# Design review: a minibinder against an archaeal CBS domain-containing protein

The target is a CBS domain-containing protein from Archaea.

Target sequence: MVAVVKIMTSDVVTLDESKTVLDACNLFRAKKIGSVITLKAGRATGILTERDVVERVVCTGKSAGKTYLKDVMSSPLLTIDPLSSMEWASQMMIENKVKKLGVVEKGSLIGVITATDIVRAEPKMYEEFLKLWIPHFKR

Starting binder sequence: SPEAEADQRELDRLRDLNGDEFDALMALPDYVQNNPGIRDSNSPEARRERARVEREQEQHIANFFALYAQYEVLKARMERRAAAAQ

Here is the predicted structure of the unmutated complex.
């Protein structure tokens, strides 16, 4: 059993969800991070990654300076305890059809765990996630 | 041992490549969902782009399973080496 805290991304940077994708991209560059957690009134509401910017903004022809985080972020941000197993995290992702979970300890967001983090740690989990996200997959 | 260290480095490389293939694959549904001109249109251009996306998905799946097969062979070798050293 591997605890979420052992495989999660612990570099958590936040930005209000009313800010723009350009604001997030400036943070990606300045802090050398791959994701931001979005807030509304101080509470975590979602997540946006560099990959999300590529797929949801750039490749769709949207302007980063005119696109708000709330409009392209993954939301809601479901949460999990850092001592939970990666198996439990994967089950939560599958049951709730989300690829990312916030990791919260004593009310504080301390990290993010993704389906990719789990697959890197345990490649056999690949098929479970694939069946969910690519429904024509037969293996 | 140098052999065990080389195997561990290769295992880590295969894990990273598998993760990269998975990450790229999982981004493709988002791309389609967030582009109504591709998702909702019956134009020849939209149909071609959806077909391209499906081929890209199939390629990532094929790549992942090829890497996973190498991973399994390597992991079995590492397990045999560890058992022989006991």
């Amino acid at each position: 059993m591997v605890a979420v805290v052992k495989i999660m991304t612990s570099d958590v940077v936040t930005l209000d969800e009313s800010k723009t994708v350009l604001d997030a991209c400036n943070l990606f560059r300045a802090k050398k991070i791959g994701s931001v957690i979005t807030l509304k009134a101080g509470r975590a509401t979602g997540i946006l990654t560099e990959r999300d910017v590529v797929e949801r903004v750039v490749c769709t022809g949207k302007s980063a300076g005119k696109t708000y985080l709330k409009d392209v972020m993954s939301s809601p941000l479901l949460t999990i305890d850092p001592l939970s197993s990666m198996e439990w995290a994967s089950q939560m992702m599958i049951e709730n059809k989300v690829k990312k979970l916030g990791v919260v300890e004593k009310g504080s967001l301390i990290g993010v765990i993704t389906a990719t983090d789990i697959v890197r740690a345990e490649p056999k989990m690949y098929e479970e996630f694939l069946k969910l996200w690519i429904p024509h997959f037969k293996r | 041992s140098p052999e065990a260290e080389a195997d561990q480095r290769e295992l880590d490389r295969l894990r990273d490549l598998n993760g990269d293939e998975f990450d790229a694959l999982m981004a493709l549904p988002d791309y389609v969902q967030n582009n109504p001109g591709i998702r909702d249109s019956n134009s020849p251009e939209a149909r071609r782009e959806r077909a391209r996306v499906e081929r890209e998905q199939e390629q990532h799946i094929a790549n992942f399973f090829a890497l996973y097969a190498q991973y399994e062979v390597l992991k079995a070798r590492m397990e045999r080496r560890a058992a022989a050293a006991q």

All structures and binding outcomes here are computed predictions, with no experimental measurements behind them.

## The binder's first helix

Round 1 makes two mutations in the starting binder, Arg15His and Met26Val. Arg15 only grazes target Arg120, Ala121 and Pro123, while Met26 lies against target Lys99 and Trp133 and hydrogen-bonds to that lysine through its backbone. Predicted affinity decreases sharply, and the starting design remains the running best. The variant cannot be placed reliably on the target. A short, branched valine may lack methionine's reach and suit the helix less well, though the histidine could also be responsible.

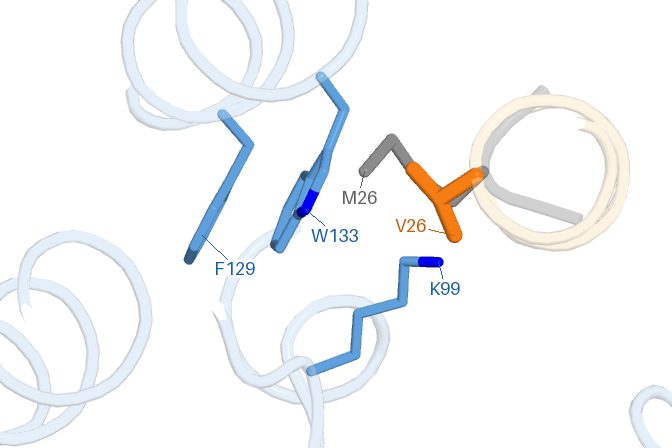
Met26Val beside target Lys99, Phe129 and Trp133, with the old side chain in gray, the new one in orange and the target's residues in blue. Throughout, dashed lines are the polar contacts of just the one model drawn; the discussion ignores those that don't recur across predictions.

Round 2 combines Gly19Ala and Pro29Asn. Gly19 has only marginal contact with target Thr116 and Arg120, and Pro29 rests on target Ile134. Predicted affinity increases, so both mutations enter the running best. Ala19 now sits against target Arg120, and Asn29 keeps the Ile134 contact while hydrogen-bonding to the backbone of target Trp133.

Elsewhere, binder Met26, Glu54 and Phe64 gain contacts with target Ile134, His136 and Pro123, respectively. Binder Asp20 loses its salt bridge to target Arg120, and Met26 its backbone hydrogen bond. Replacing a glycine and a proline plausibly steadies the helix as well as adding contacts, but neither mutation can take the credit alone.

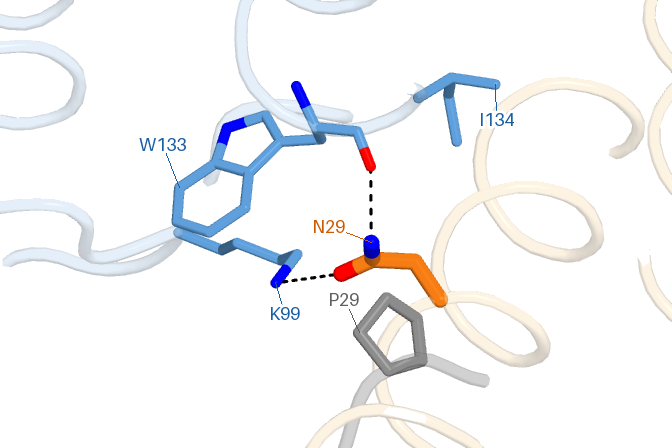
Pro29Asn with target Lys99, Trp133 and Ile134.

## The pocket around binder position 22

Round 3 introduces Phe22Leu and Tyr68Ile. Phe22 nestles among target Ala115, Thr116, Val119, Tyr126 and Phe129, and Tyr68, on the binder's third helix, leans on target Pro123. The result is a large decrease in predicted affinity, and neither mutation is kept. No dependable model of the complex emerges. Both changes trade a broad ring for a smaller aliphatic group, which may leave nonpolar target surface poorly covered.

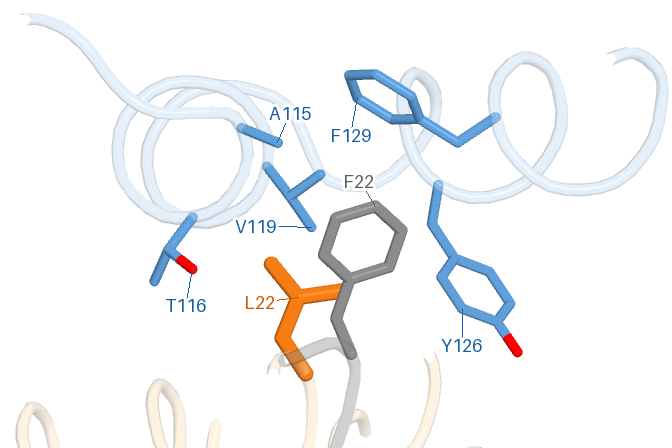
Phe22Leu among target Ala115, Thr116, Val119, Tyr126 and Phe129.

Round 4 pairs Phe22Leu, in that same pocket, with Tyr71Trp, whose original tyrosine touches target Pro123. Again predicted affinity decreases steeply, leaving the running best unchanged. The binding mode is uncertain here too. As the mutation common to both rounds, Phe22Leu is the natural suspect, although it is not tested alone.

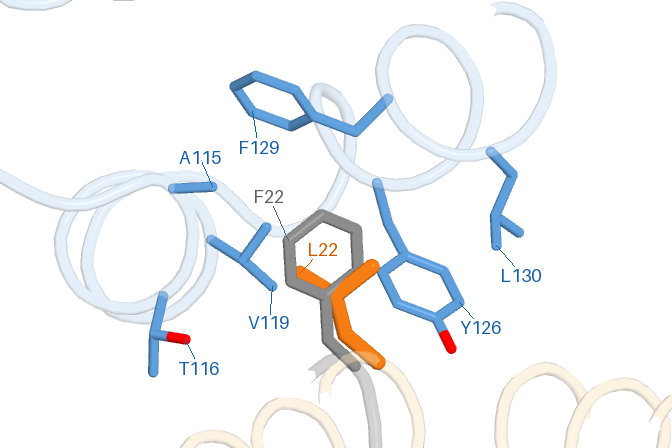
Phe22Leu with target Ala115, Thr116, Val119, Tyr126, Phe129 and Leu130.

In round 5, Phe22Ile replaces the ring in the pocket and Tyr71Leu replaces a ring on target Pro123. Predicted affinity decreases greatly, and the pair is dropped. The new contacts cannot be assigned with confidence. Isoleucine is hydrophobic, like leucine, which suggests that the pocket also needs the size or flat shape of phenylalanine.

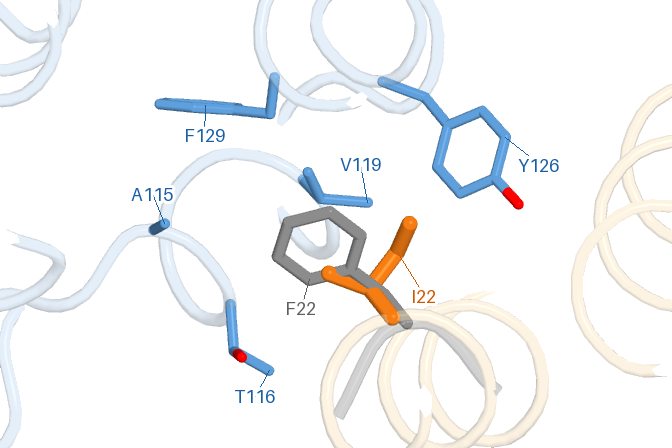
Phe22Ile, with the variant laid onto the earlier design's pose, near target Ala115, Thr116, Val119, Tyr126 and Phe129.

Round 6 tests Phe22Glu in the pocket together with Glu54Gln, at a third-helix residue that touches target His136. A large decrease in predicted affinity follows, and the round 2 design stays the running best. The binder finds no well-defined position on the target. Burying a carboxylate among mostly nonpolar side chains is costly, and probably matters more than the conservative change at 54.

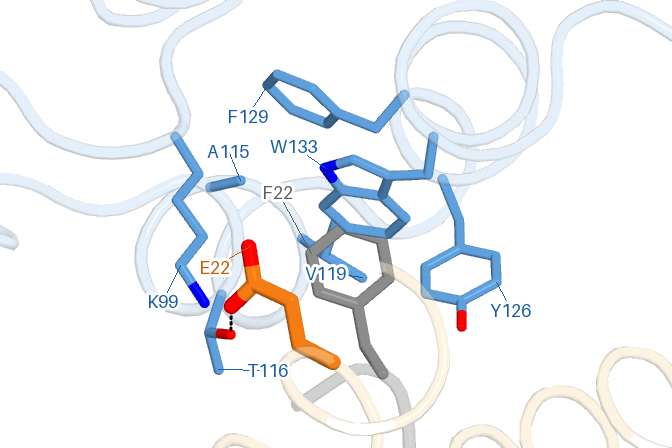
Phe22Glu surrounded by target residues including Thr116, Val119, Tyr126, Phe129 and Trp133.

## The flanks of the pocket and the charged edge

Round 7 brings Leu25Trp and Asp30Tyr. Leu25 contacts target Tyr126 and Ile134, while Asp30 forms salt bridges with target Arg51 and Lys99. Predicted affinity decreases sharply, so both are discarded. With no trustworthy structure for the variant, the reason is conjectural: tyrosine removes a negative charge beside basic residues, and tryptophan may crowd a space that fits leucine.

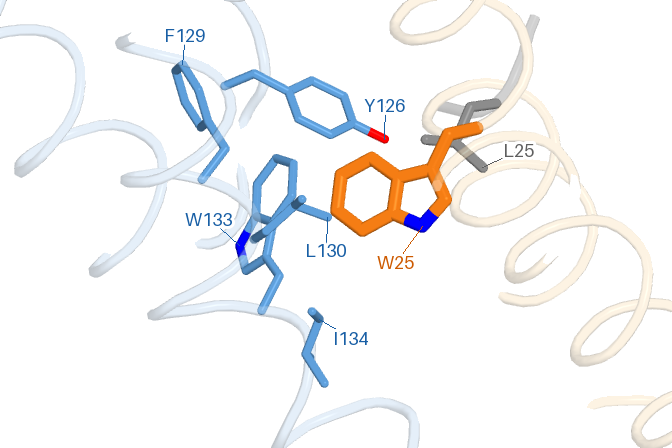
Leu25Trp near target Tyr126, Phe129, Leu130, Trp133 and Ile134.

Round 8 alters the third helix with Glu54Asp and Phe64Arg. Glu54 meets target His136, and Phe64 covers target Val119, Pro123 and Tyr126. The pair decreases predicted affinity by a wide margin and is not retained. The modelled complex is too uncertain to read. The likelier cause is the arginine, which puts a charge where a ring covered nonpolar surface.

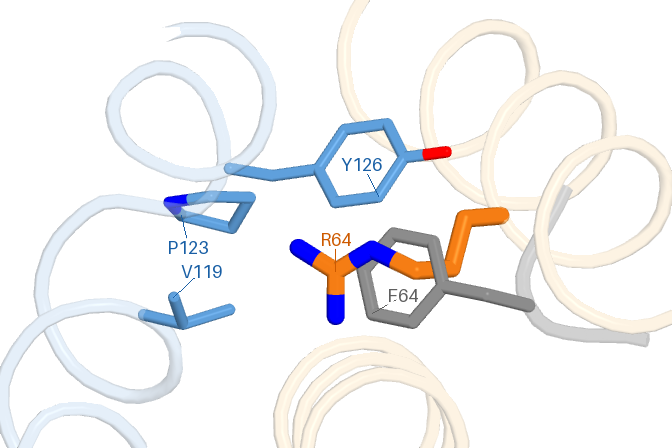
Phe64Arg facing target Val119, Pro123 and Tyr126.

Round 9 consists of Asn29Glu and Tyr71Lys. Asn29 touches target Ile134 and hydrogen-bonds to the backbone of target Trp133, while Tyr71 rests on target Pro123. Predicted affinity decreases greatly, and the running best stands. Glu29 still reaches Ile134 and Lys71 still reaches Pro123, but the hydrogen bond is gone. A glutamate side chain cannot donate to a backbone carbonyl as asparagine can, and lysine may be a poorer partner for proline than a ring is.

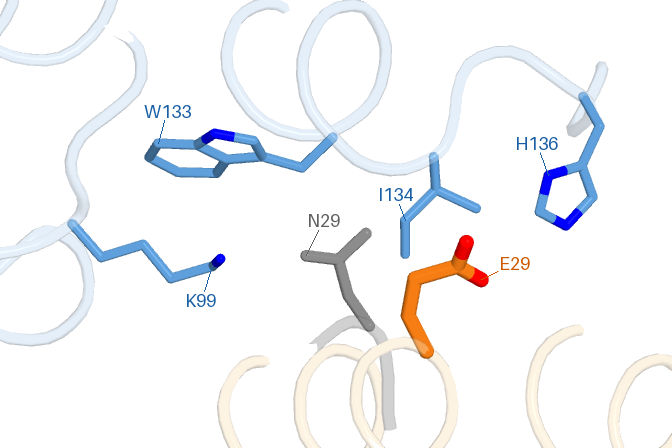
Asn29Glu with target Lys99, Trp133, Ile134 and His136.

Round 10 applies Asp30Glu, at the residue paired with target Arg51 and Lys99, and Tyr68Asn, at a ring lying on target Pro123. Predicted affinity decreases, and neither is carried forward. Glu30 keeps both salt bridges and adds one to target Arg56, but it also approaches the like-charged target Asp52. Asn68 hardly reaches Pro123, and binder Met26 loses touch with target Ile134. Repulsion and lost packing may together outweigh the added salt bridge.

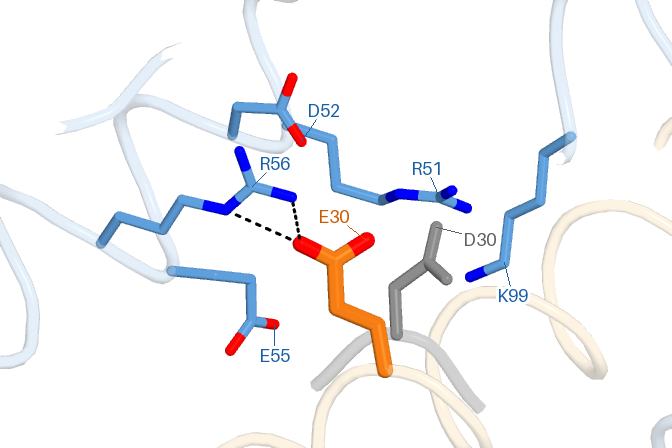
Asp30Glu among target Arg51, Asp52, Glu55, Arg56 and Lys99.

## Around target Arg120 and Pro123

Round 11 makes Ser1Asp and Asn18Met. Ser1 has no lasting contact with the target, and Asn18 just brushes target Pro123. Predicted affinity increases, making this variant the running best. Met18 settles against Pro123, Asp1 still has no stable partner, and binder Asp30 now lies near the negative charge of target Asp52. Better nonpolar coverage of the proline is the most plausible explanation, although an indirect effect of Asp1 is not excluded.

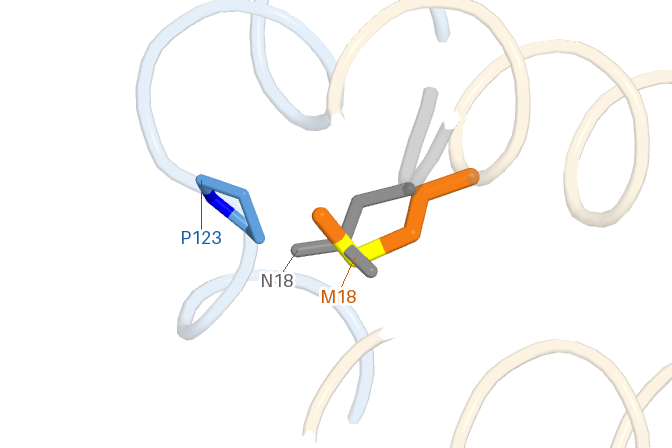
Asn18Met beside target Pro123.

Round 12 joins His60Asn to Tyr71Leu. His60 skims target Tyr126, and Tyr71 sits on target Pro123. There is a decrease in predicted affinity, so the round 11 design is retained. Both new residues keep their predecessors' contacts, which leaves the result unexplained. Still, the complex holds together with Leu71 here, hinting that Phe22Ile is the more damaging mutation in round 5.

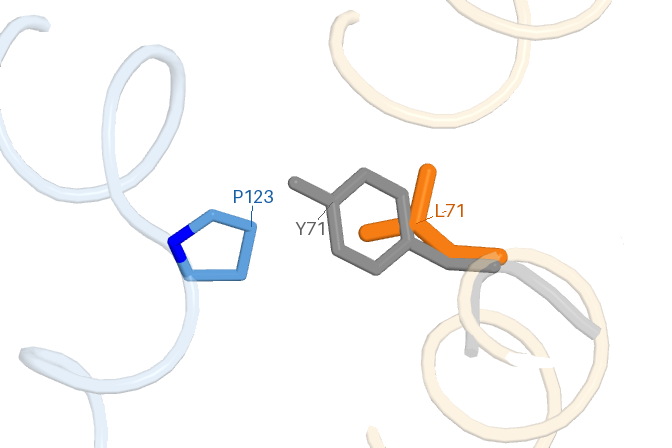
Tyr71Leu next to target Pro123.

Round 13 places two tyrosines on the first helix, Arg15Tyr and Met18Tyr. In the running best, Arg15 lies along target Arg120 and Met18 against target Pro123. Predicted affinity decreases steeply, and both are set aside. No convincing bound arrangement is found. Two bulky rings about a helical turn apart may fit poorly where flexible chains could adapt.

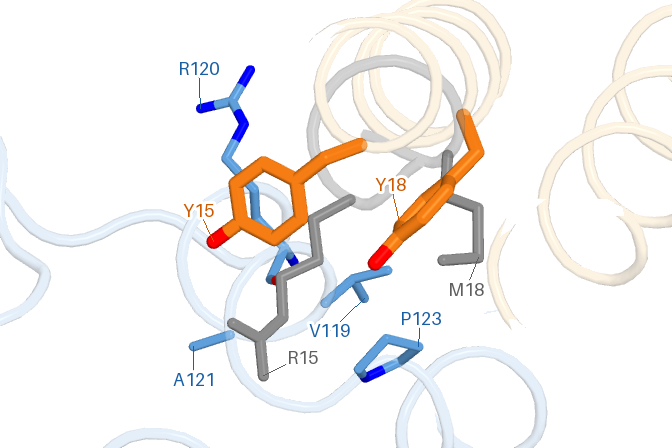
Arg15Tyr and Met18Tyr with target Val119, Arg120, Ala121 and Pro123.

Round 14 couples Arg15Tyr with Glu54Thr, changing residues that touch target Arg120 and His136, respectively. The decrease in predicted affinity is again large, and the running best is unchanged. Tyr15 contacts both Arg120 and Pro123 of the target, and Thr54 stays on His136, so the contacts do not account for the loss. Position 15 may tolerate rings poorly, consistent with rounds 1 and 13, or threonine may weaken the third helix.

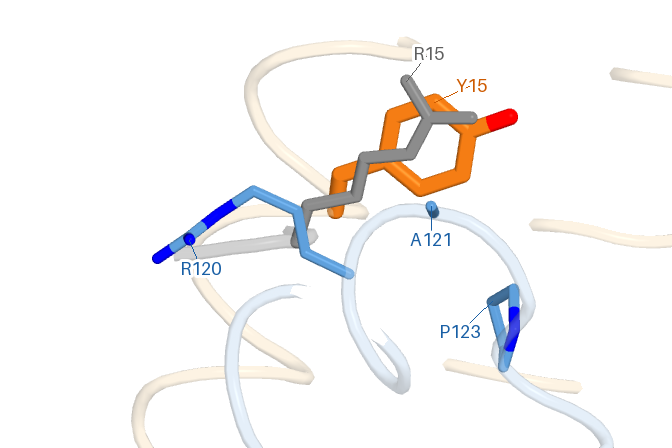
Arg15Tyr near target Arg120, Ala121 and Pro123.

## The target's hydrophobic C-terminal stretch and its margins

Round 15 tries Leu25Trp with Met26Phe. Leu25 touches target Tyr126 and Ile134, and Met26 spans target Lys99, Trp133 and Ile134. Predicted affinity decreases, and the mutations are left behind. The binder shifts, with Trp25 meeting target Tyr126, Phe129 and Leu130, and Phe26 keeping only Lys99. Binder Val32 gains a contact with target Phe137 as binder Ile61 loses it. The larger rings seem to push the binder into a less favorable position.

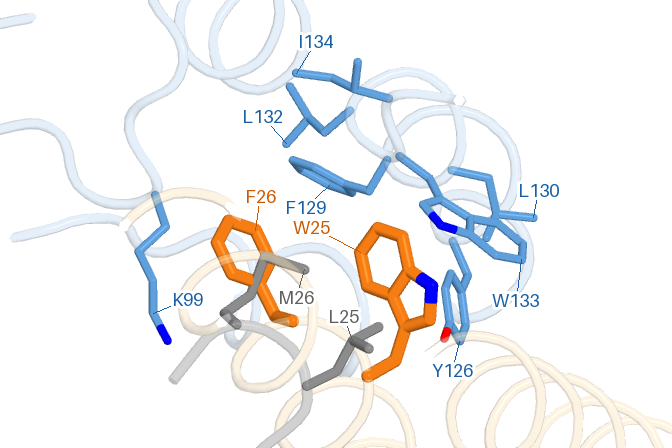
Leu25Trp and Met26Phe with target residues including Lys99, Tyr126, Phe129, Leu130, Trp133 and Ile134.

Round 16 exchanges one aromatic for another at two sites, Phe22Trp in the pocket by target Val119 and Phe129, and Tyr71Phe on target Pro123. These mutations decrease predicted affinity and are not adopted. Trp22 preserves the pocket contacts and also reaches target Trp133, while Phe71 remains on Pro123. The contacts offer no clear cause, though the indole may be somewhat oversized. Of the replacements at 22, only this aromatic one retains a well-defined complex, supporting a preference for a ring.

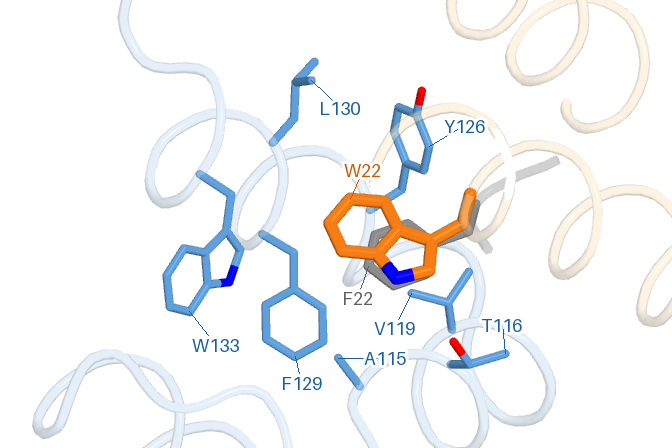
Phe22Trp among target Ala115, Thr116, Val119, Tyr126, Phe129, Leu130 and Trp133.

Round 17 introduces two charges, Ala27Arg and Ile61Asp. Ala27 touches target Arg51, and Ile61 lies against target Leu130 and Phe137. Predicted affinity increases, and both mutations join the running best. Arg27 has no persistent target contact. Asp61 hydrogen-bonds to target Tyr126, forms a salt bridge with target Lys138, and rests against that lysine and Phe137.

Nearby, binder Leu25 trades target Tyr126 and Ile134 for Leu130 and Phe137, and binder Gln57 also gains Phe137. Aspartate probably suits this site because it finds polar partners while its neighbors cover the nonpolar surface, though its effect is not separated from that of Arg27.

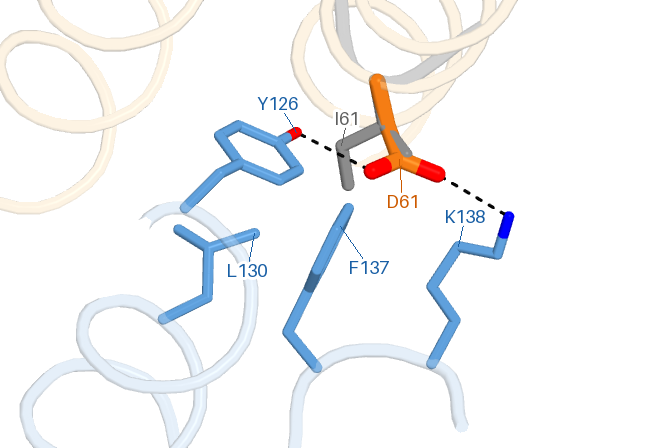
Ile61Asp, with the old binder laid onto the new pose, beside target Tyr126, Leu130, Phe137 and Lys138.

Round 18 tests Arg15Gln and Asn42Asp. Arg15 leans on target Arg120, whereas Asn42 sits in a loop without a regular target partner. Predicted affinity is essentially unchanged, and the running best is not replaced. Gln15 stays against Arg120 and hydrogen-bonds to its backbone, while Asp42 remains unengaged. A flexible polar chain appears acceptable at 15, with the new bond perhaps only replacing one to water.

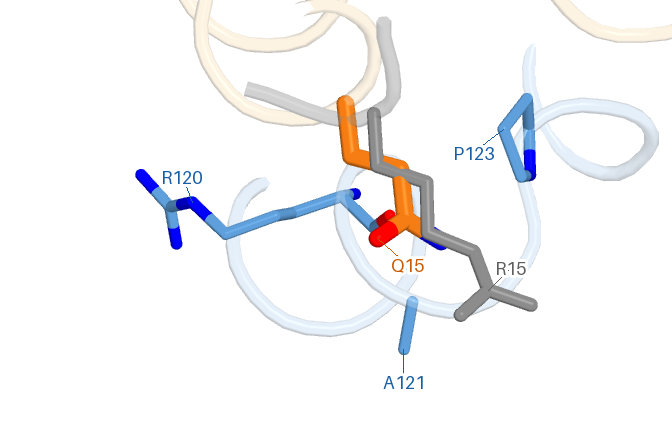
Arg15Gln with target Arg120, Ala121 and Pro123.

## The interface as a whole

The best design overall comes from round 17. It carries Ser1Asp, Asn18Met, Gly19Ala, Ala27Arg, Pro29Asn and Ile61Asp. Its interface is confidently modelled, and its predicted affinity is far above that of the start.

Final binder sequence: DPEAEADQRELDRLRDLMADEFDALMRLNDYVQNNPGIRDSNSPEARRERARVEREQEQHDANFFALYAQYEVLKARMERRAAAAQ

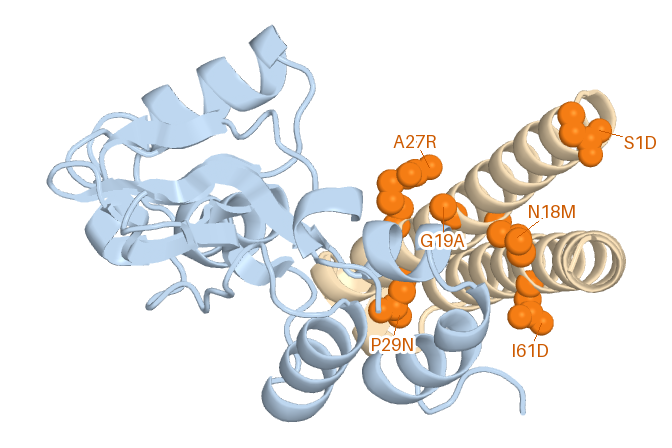
The whole final complex, with the target in pale blue, the binder in pale orange and the side chains that differ from the start as orange spheres.

Because every round changes two residues, preferences at single positions are inferences. The predictions favor an aromatic core, with binder Phe22 in the pocket formed by target Ala115, Thr116, Val119, Tyr126, Phe129 and Leu130, and binder Phe64 and Phe65 around target Tyr126. They favor covering target Pro123 with binder Met18, Phe64, Tyr68 and Tyr71. Medium-sized hydrophobic chains, binder Leu25 and Met26, suit the surface from target Leu130 to Phe137. Alanine at binder position 19 and asparagine at 29 are jointly preferred to glycine and proline, although the Asn29 hydrogen bond is absent from the final model.

Around this core, the predictions favor polar residues with specific partners. Binder Asp16, Asp30 and Asp61 pair with target Arg120, Lys99 and Lys138, respectively, while Asp61 also hydrogen-bonds to target Tyr126 and binder Asn34 to target Arg51. Binder position 15 appears to suit a flexible polar chain such as arginine or glutamine.

On the binder, the predictions argue against aliphatic residues or tryptophan at 22, charge at 22 or 64, rings at 15, 18, 25, 26 or 30, and replacing the tyrosines at 68 and 71. They also caution against chasing extra contacts, since several variants gain a target partner and still lose predicted affinity.